# Antibody Recognition at a Lysine- and Acid-Lined Site on Galactoside O-Acetyltransferase

A single tryptophan stands out at this site: it is the only aromatic residue the target, galactoside O-acetyltransferase, offers there. Around it lie lysines, acidic residues, prolines and a few isoleucines. The binder is an antibody Fv, with heavy chain HC and light chain LC. Every structure and binding outcome below is computed, not measured, so whether any design really binds is unknown.

Target: MNILKRLLKMKGNTPTVVYTSGGFNGKLIGKPDQIGDFSVINYGGDVIIGKNVKIGYGVIIISASTITGTDSSKYIKNPVKIGDNVEIGSNATVLPGVTIGDNATVGAGAVVTEDVPPNSVVVGVPAKVVKWKNKSES

Starting design, HC then LC: VH: EVQLVESGGGLVQPGGSLRLSCAASGFTISNYEMHWVRQAPGKGLEWVAYIDLLVDQTYYADSVKGRFTISADTSKNTAYLQMNSLRAEDTAVYYCARAIGTVVSIGYGLGYWGQGTLVTVSS VL: DIQMTQSPSSLSASVGDRVTITCRASQSISFFFAWYQQKPGKAPKLLIYSGNTLHSGVPSRFSGSRSGTDFTLTISSLQPEDFATYYCQQQKRGSPYTFGQGTKVEIK

Here is the predicted structure of the unmutated complex.
């Protein structure tokens, strides 16, 4: 068997984006228009994705929280909702329970720990609003 | 045109039960947050509950938790508030309201309201 | 729970006056709040949401602003139809969507 041919087939057929429930009973509704390689969408606690959503490379979206070892038989659904026309920069992380409002931009490398208002740009760790998109040109 | 019509209010004795309905038209309720807000006579607004059918989530004010249940029947495009173990302090006009944005949106206020239905809890 | 403390509880003003109503959140709610107007015997009407965004059909004399946890509704030139009670509401998910106590605006 040709090992090189197997490596090329694996590379060409290997999934580069992971959609997983993580073993929980969550659902995924919607899909991004674009999503970069090595991104992970964990929909175990539900993930809802609006229209015209663009997701960069290596983005991690987590909707299921692991209950601590003190109560290992339970998990908490913390739905992640992504509004319409949202852009999520490469290497960003979206934590459980976050809603990202319509037209928001999440900067590259941001860690989104709280809801993101519509029409805002958030950056950093933890992500904070740094500007608003509703302003006039100038 | 978006419309919300509440019904089911009336006089009920303490400890009793009542079911309110909110018939919606002009939109599909499963795509929006549906809320109940109440106002006791001469008092301010008090948020009661909301429902998001898309992710099977309901939320309640502490004052009604365990006694009230919000639900919906999408085939009838109608939201409900089941009120059990009623108390005098539950006397209010009950409004059904819808958020402007869909269930994937946040930061949008309650843009659409019904005209309310009166619930009176007294002996 | 997040408390919304609204002041003043009432005010009297003349047509043309600039009116300011404030609401303070007991903790950070970012821009997740709204302002409502309610006239006697009517359902509330949304004025402003998501910081300072006017709802469709709301006159431009209404404006909203935020400084930290303090939120302000301003009516730049009071009109006779602005006689009403005004409520703020916080909308931070993970908490009850608490209203302020209301401000009654009386027009002389």
């Amino acid at each position: 068997m040709n090992i090189l041919k197997r490596l090329l087939k694996m590379k060409g057929n290997t999934p580069t984006v992971v959609y997983t429930s993580g073993g929980f009973n969550g659902k995924l509704i919607g899909k991004p228009d674009q999503i970069g390689d090595f991104s992970v969408i964990n929909y175990g606690g539900d993930v809802i994705i609006g229209k015209n959503v663009k997701i960069g490379y290596g983005v991690i979206i987590i909707s299921a929280s692991t209950i601590t070892g003190t109560d290992s038989s339970k998990y908490i659904k913390n739905p992640v909702k992504i509004g319409d026309n949202v852009e999520i920069g490469s290497n960003a992380t979206v934590l459980p329970g976050v809603t990202i409002g319509d037209n928001a931009t999440v900067g590259a490398g941001a860690v989104v720990t709280e809801d993101v208002p519509p029409n805002s740009v958030v950056v950093g760790v933890p992500a904070k609003v740094v500007k608003w998109k509703n302003k006039s040109e100038s | 045109e978006v419309q919300l019509v509440e019904s089911g209010g009336g006089l009920v004795q303490p400890g009793g039960s009542l079911r309110l309905s909110c018939a919606a038209s002009g939109f599909t309720i499963s795509n929006y947050e549906m809320h109940w807000v109440r106002q006791a006579p001469g008092k301010g607004l008090e948020w009661v509950a909301y429902i998001d059918l898309l992710v099977d989530q309901t939320y309640y004010a502490d004052s009604v938790k365990g006694r009230f249940t919000i639900s919906a029947d999408t085939s009838k495009n109608t939201a409900y508030l089941q009120m059990n173990s009623l108390r005098a302090e539950d006397t209010a006009v009950y409004y059904c309201a819808r958020a402007i944005g869909t269930v994937v949106s946040i930061g949008y206020g309650l843009g659409y309201w019904g005209q309310g239905t009166l619930v009176t809890v007294s002996s | 729970d997040i408390q919304m403390t609204q002041s003043p509880s009432s005010l009297s003003a003349s047509v043309g006056d600039r009116v300011t109503i404030t609401c303070r959140a007991s903790q950070s709610i970012s821009f997740f709040f709204a302002w409502y107007q309610q006239k006697p015997g009517k359902a509330p009407k949304l004025l402003i949401y998501s910081g300072n965004t006017l709802h469709s059909g709301v006159p431009s004399r209404f404006s909203g602003s935020r400084s930290g946890t303090d939120f302000t509704l301003t009516i730049s030139s009071l009109q006779p139809e602005d006689f009403a009670t005004y409520y703020c509401q916080q909308q931070k998910r993970g908490s009850p969507y608490t209203f302020g106590q209301g401000t009654k605006v009386e027009i002389k």

Numbering is sequential along each chain. The tryptophan is W132, and in the starting model LC F31 packs on it. HC D52 and D56 form salt bridges with target K81 and K27, while HC V55 covers D46, I48, P79 and K81. Each variant below is compared with the incumbent, the best design so far.

## HC Y108D

Problem: Y108 sits in CDR-H3. Assess whether the Y108D variant is likely to gain or lose affinity for the target.

Solution: It is likely to lose affinity, by a large predicted margin, so Y108 stays. In the incumbent, Y108 hydrogen-bonds to target D102 and packs on P118. The model cannot place D108 reliably. A probable reason is charge: aspartate brings a negative group towards an acidic residue and gives up the aromatic ring.

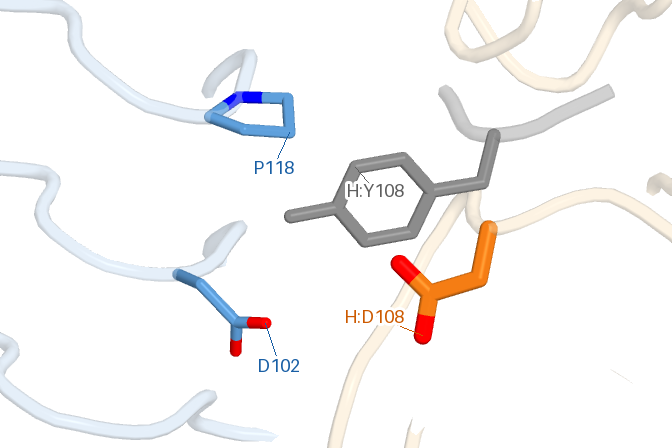
Close-up of HC Y108D, with the old side chain in gray, the new one in orange and target residues D102 and P118 in blue. Throughout, dashed lines are the polar contacts of just the one model drawn; the text follows the consensus of the predictions, so the two can differ.

## LC R93Y

Problem: R93 lies in CDR-L3. Is the R93Y variant better, worse, or the same as the incumbent for binding the target?

Solution: Worse, and far worse by prediction; R93 is kept. R93 forms a salt bridge with target D115, though it also sits near the like-charged K81. Y93 has no dependable modelled position. Tyrosine is neutral, so losing the charge pairing with D115 may account for the drop.

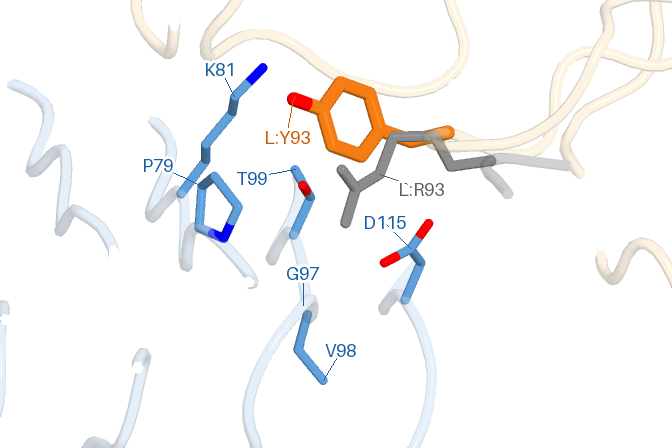
Close-up of LC R93Y, laid onto the earlier design's pose, with target residues P79, K81, G97, V98, T99 and D115.

## LC F31Y

Problem: A replacement in CDR-L1, F31Y, is planned at the residue facing W132. What happens to binding?

Solution: Binding is predicted to increase, and Y31 joins the incumbent. Both F31 and Y31 pack on target W132, so the listed contacts do not explain the gain. The aromatic ring is retained; the added hydroxyl is the only chemical difference.

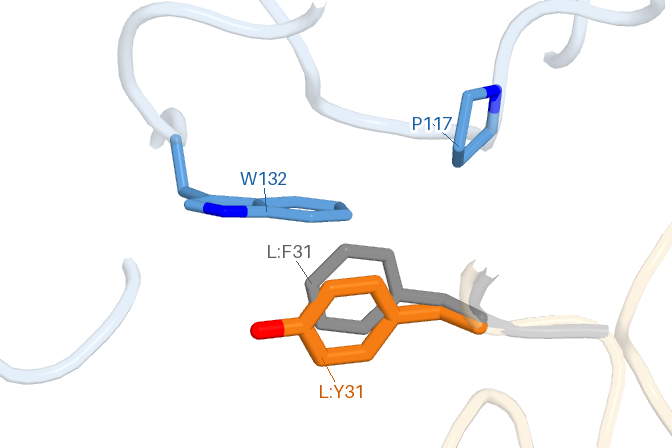
Close-up of LC F31Y, with target residues P117 and W132.

## LC F32K

Problem: F32 is the neighboring CDR-L1 residue. Tag the F32K variant with one of: better, worse, tie.

Solution: Worse, with a large predicted loss; F32 remains. F32 packs on target D115 and P117, whereas K32 cannot be placed with confidence. Lysine could in principle attract D115, but it lacks the flat, nonpolar ring that suits P117, which may be the greater cost.

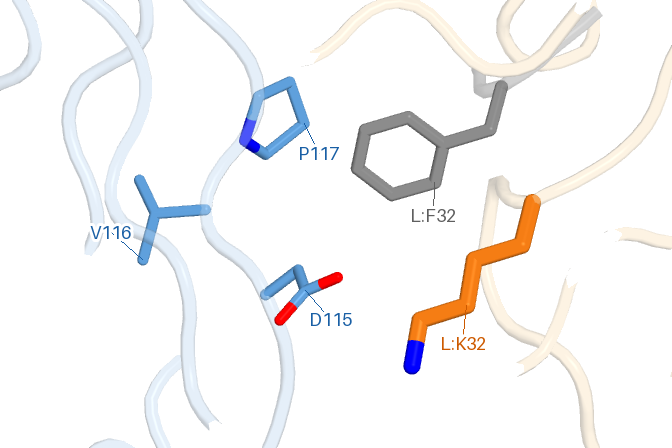
Close-up of LC F32K, with target residues D115, V116 and P117.

## HC I106G + G107Y

Problem: Two adjacent CDR-H3 residues change together. How does the I106G + G107Y variant stack up against the incumbent on binding?

Solution: It is predicted to come out ahead, and both replacements are carried forward. I106 packs on target T99 and D115; G106 makes only slight contact with T99, G101 and P118. G107 has no lasting contact, but Y107 packs on P118 and hydrogen-bonds to N119. Nearby, S105 gains a backbone-to-backbone hydrogen bond with D102, and the hydrogen bond of Y108 moves from D102 to D115. Y107's new contacts plausibly help, but this pair does not separate the two effects.

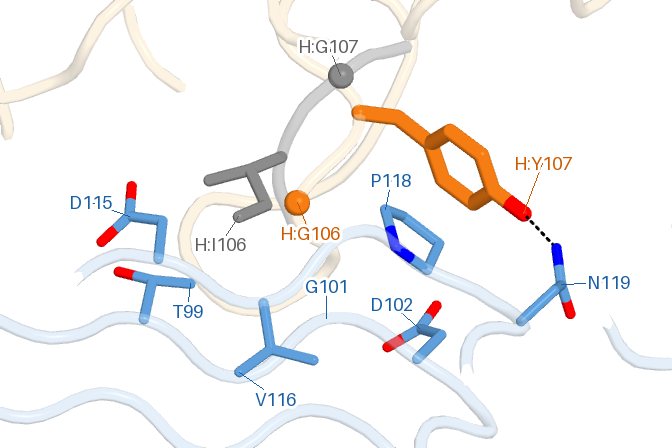
Close-up of HC I106G + G107Y, with target residues T99, G101, D102, D115, V116, P118 and N119.

## HC D52S

Problem: D52 belongs to CDR-H2. Can D52S be regarded as beneficial for engagement of the target?

Solution: No, it is predicted to be detrimental, and D52 stays. D52 forms a salt bridge with target K81; S52 only grazes that lysine. HC V55 also loses its packing on D46. The likely reason is that serine, being uncharged, cannot replace the attraction between aspartate and lysine.

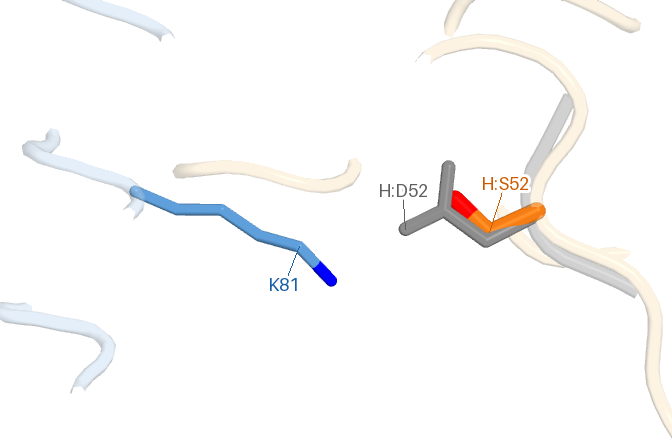
Close-up of HC D52S, with target residue K81.

## HC V55M

Problem: V55 lies at the center of the CDR-H2 contacts. Assess whether the V55M variant is likely to gain or lose affinity for the target.

Solution: It is likely to lose affinity, so the incumbent keeps V55. Both side chains pack on target D46, I48, P79 and K81. What disappears is a hydrogen bond from the backbone of residue 55 to K77. Methionine's greater length may disturb the local fit, though the contacts alone do not prove it.

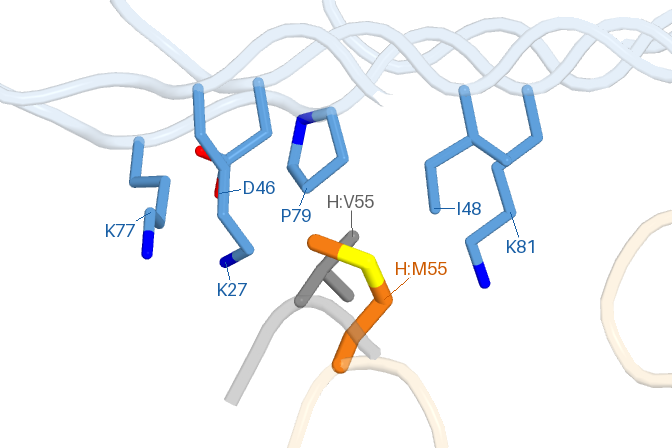
Close-up of HC V55M, with target residues K27, D46, I48, K77, P79 and K81.

## HC S105Y + LC Y31P

Problem: One replacement is in CDR-H3, the other in CDR-L1. Is the S105Y + Y31P variant better, worse, or the same as the incumbent?

Solution: Far worse, according to the prediction, and neither replacement is kept. HC S105 shares a backbone-to-backbone hydrogen bond with target D102, while LC Y31 packs on P117, V129 and W132. Neither Y105 nor P31 has a trustworthy modelled position. Proline's lack of an aromatic ring may contribute, but the loss cannot be divided between the two sites.

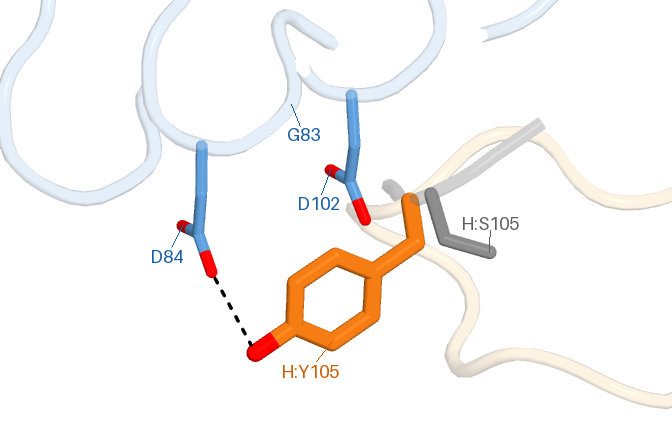
Close-up of HC S105Y, with target residues G83, D84 and D102.

## HC V103A

Problem: V103A is planned in CDR-H3. What happens to binding?

Solution: Binding is predicted to decrease, leaving V103 in place. V103 touches target K81 only lightly, and A103 actually gains a backbone hydrogen bond to it. Meanwhile HC V104 loses its packing on G83. Alanine's smaller nonpolar surface may be part of the cost; the new hydrogen bond evidently does not compensate in the model.

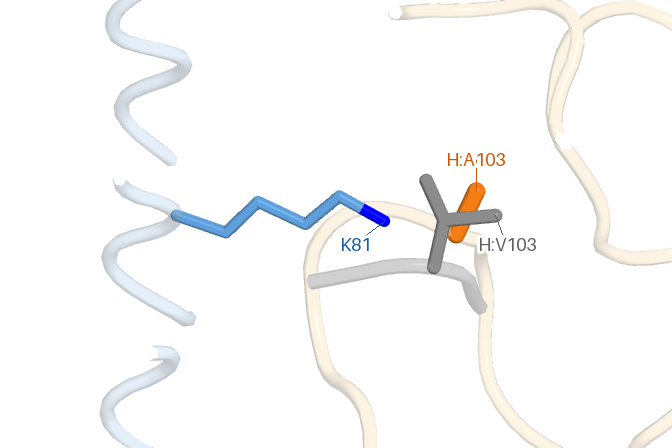
Close-up of HC V103A, with target residue K81.

## HC L54Y

Problem: L54 is a CDR-H2 residue beside two target isoleucines. Tag the L54Y variant with one of: better, worse, tie.

Solution: Worse, by a wide predicted margin; L54 is retained. Both versions make a backbone hydrogen bond to target K27 and pack on I29 and I48, so the contacts do not explain the result. Tyrosine's larger, more polar side chain may suit this nonpolar spot less well.

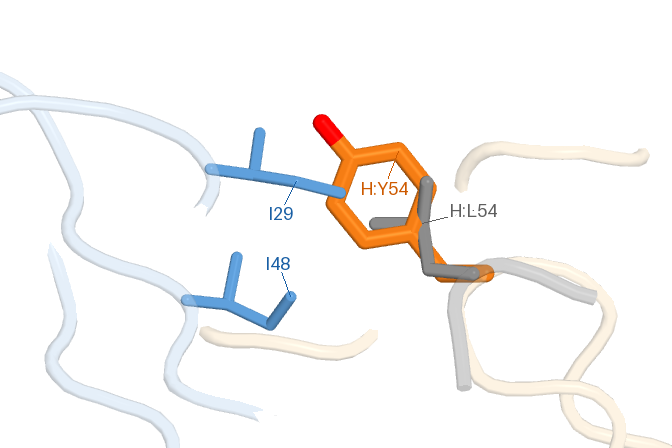
Close-up of HC L54Y, with target residues I29 and I48.

## HC Q57E + Y107W

Problem: This variant joins a CDR-H2 replacement to one in CDR-H3. How does Q57E + Y107W stack up against the incumbent on binding?

Solution: It is predicted to fall far behind, so Q57 and Y107 stay. Q57 packs on target P79, while E57 meets P79 and K81 only lightly. Y107's packing on P118 and hydrogen bond to N119 give way to no lasting contact for W107. The whole pose shifts: HC Y108 gains packing on P118 but loses its hydrogen bond to D115, and V104 loses K81 and G83. Tryptophan's bulk may be hard to accommodate, but the separate effects are unresolved.

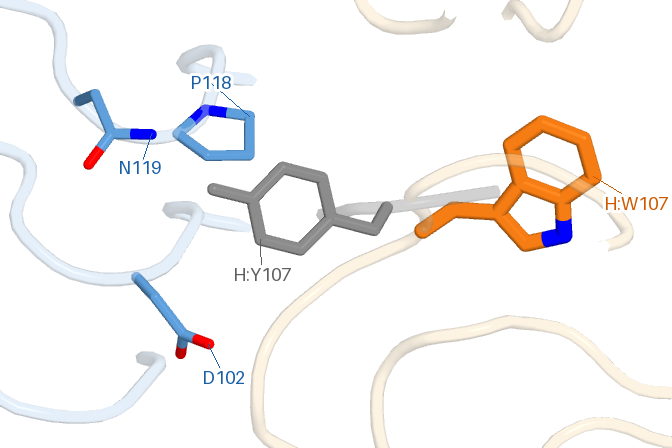
Close-up of HC Y107W, with target residues D102, P118 and N119.

## HC V55N + S105N

Problem: Asparagine enters both CDR-H2 and CDR-H3. Can V55N + S105N be regarded as beneficial for engagement of the target?

Solution: No, it is predicted to be strongly detrimental, and both original residues remain. V55 packs on target D46, I48, P79 and K81 and makes a backbone hydrogen bond to K77; S105 has its backbone-to-backbone bond with D102. Neither asparagine is placed reliably. At 55, a polar side chain probably suits I48 and P79 poorly, but the share owed to S105N is unknown.

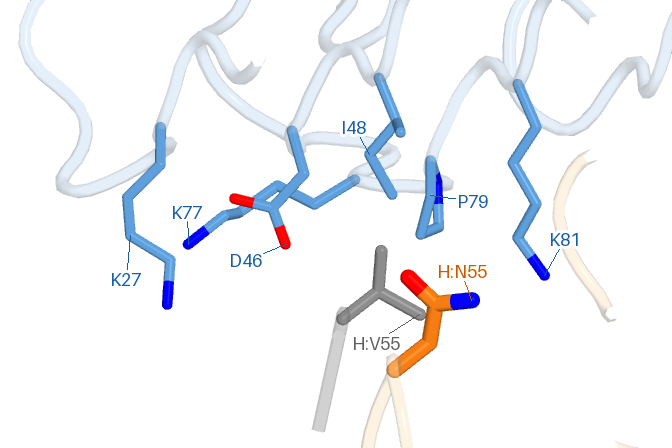
Close-up of HC V55N, with target residues K27, D46, I48, K77, P79 and K81.

## HC V104T

Problem: V104 sits in CDR-H3. Assess whether the V104T variant is likely to gain or lose affinity for the target.

Solution: It is likely to gain affinity, and T104 enters the incumbent. Both residues pack on target I48 and K81 and keep a backbone-to-backbone hydrogen bond with G83; only the packing on G83 is lost. The contacts therefore do not account for the gain. Threonine is close to valine in size but more polar, which may suit this mixed surroundings.

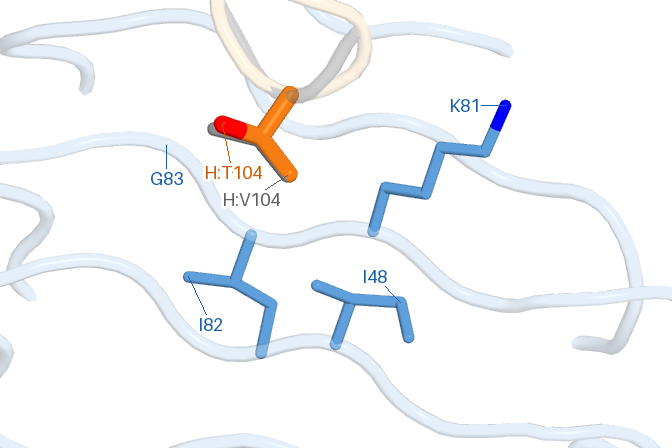
Close-up of HC V104T, with target residues I48, K81, I82 and G83.

## HC G106A

Problem: G106 lies between S105 and Y107. Is the G106A variant better, worse, or the same as the incumbent for binding the target?

Solution: About the same, by prediction, so the incumbent keeps G106. Glycine lightly touches target T99, G101 and P118; alanine packs on P118. The added methyl group is small, which is consistent with little overall change.

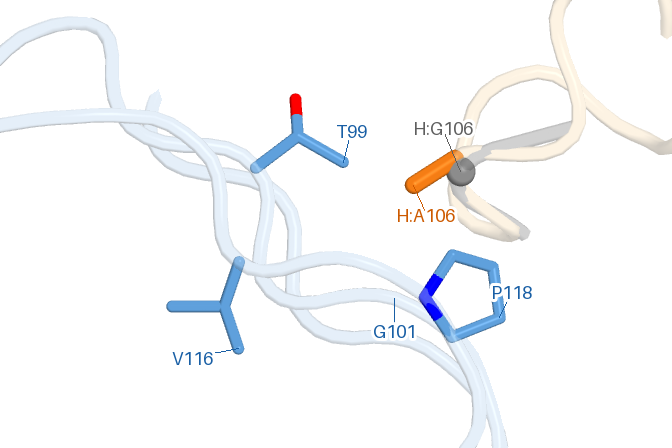
Close-up of HC G106A, with target residues T99, G101, V116 and P118.

## HC S105P + LC S30A

Problem: S105P in CDR-H3 and S30A in CDR-L1 are planned together. What happens to binding?

Solution: Binding is predicted to decrease greatly, and neither replacement is adopted. HC S105 loses its backbone-to-backbone bond with target D102; P105 only brushes K81 and T99. LC S30's slight contact with P117 vanishes. As the pose shifts, HC T104 loses I48 and its bond with G83, and Y107 loses N119, despite gaining packing on T99 and D115. Y108 also gains a hydrogen bond to D102. Proline's rigidity may contribute, but the pair leaves the cause open.

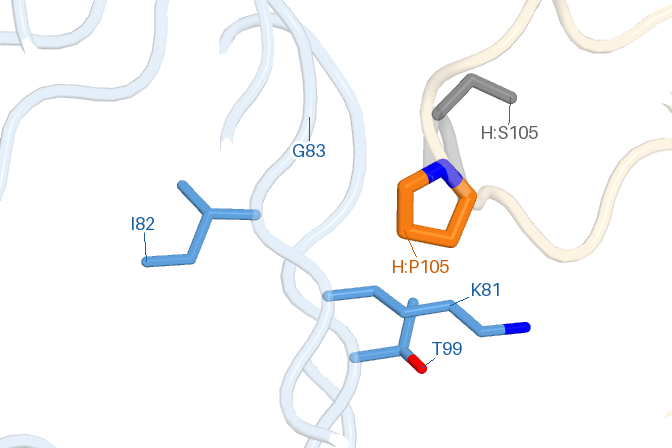
Close-up of HC S105P, with the old binder laid onto the new pose and target residues K81, I82, G83 and T99.

## LC R93W

Problem: Another aromatic residue is tried in CDR-L3. Tag the R93W variant with one of: better, worse, tie.

Solution: Worse, with a large predicted loss; R93 stays. In the incumbent R93 is near the like-charged target K81, and its earlier salt bridge with D115 is no longer listed. W93 packs on P79, but LC Y31 loses W132 and F32 loses P117. Like R93Y, this replacement removes a positive charge, which may matter near the target's acidic residues, though the current contacts do not show it directly.

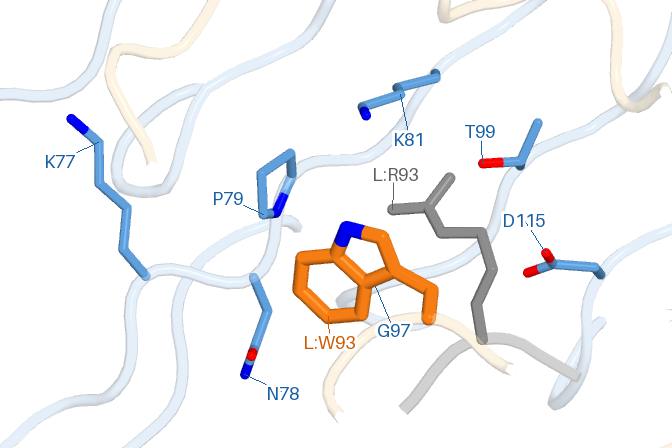
Close-up of LC R93W, with target residues K77, N78, P79, K81, G97, T99 and D115.

## The Final Design

The overall best design carries LC F31Y and HC I106G, G107Y and V104T. It is predicted to bind far better than the starting design, with a confidently modelled interface.

Final design, HC then LC: VH: EVQLVESGGGLVQPGGSLRLSCAASGFTISNYEMHWVRQAPGKGLEWVAYIDLLVDQTYYADSVKGRFTISADTSKNTAYLQMNSLRAEDTAVYYCARAIGTVTSGYYGLGYWGQGTLVTVSS VL: DIQMTQSPSSLSASVGDRVTITCRASQSISYFFAWYQQKPGKAPKLLIYSGNTLHSGVPSRFSGSRSGTDFTLTISSLQPEDFATYYCQQQKRGSPYTFGQGTKVEIK

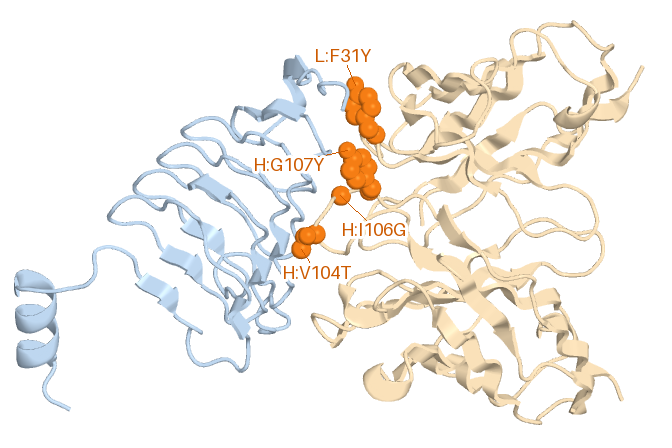
The whole final complex, with the target in pale blue, the binder in pale orange and the side chains that differ from the start as orange spheres.

## What This Target Wants from a Binder

In CDR-H2, the predictions favor a negative charge at HC 52 to pair with target K81, and compact nonpolar side chains at 54 and 55 against I29, I48 and P79. Tyrosine at 54 and methionine at 55 are both disfavored. Asparagine at 55 also fares badly, but only alongside S105N. Q57 packs on P79; its importance is not isolated.

In CDR-H3, they favor tyrosine at 108, near D102 and D115, and disfavor aspartate there. Threonine is preferred to valine at 104, and valine to alanine at 103. Tyrosine at 107 arrives in a successful pair and reaches P118 and N119, whereas tryptophan appears only in a losing pair. Position 106 tolerates glycine or alanine about equally. Every variant that replaces S105 does poorly, but always with a second replacement, so keeping serine is prudent rather than proven.

In CDR-L1, the predictions favor tyrosine at LC 31, facing W132 and P117, and an aromatic ring rather than lysine at 32. In CDR-L3, they favor arginine at 93 over either aromatic tried. Overall, the safest course is to match charge to charge, keep the nonpolar contacts compact, and avoid adding bulk or negative charge where the model already fits well.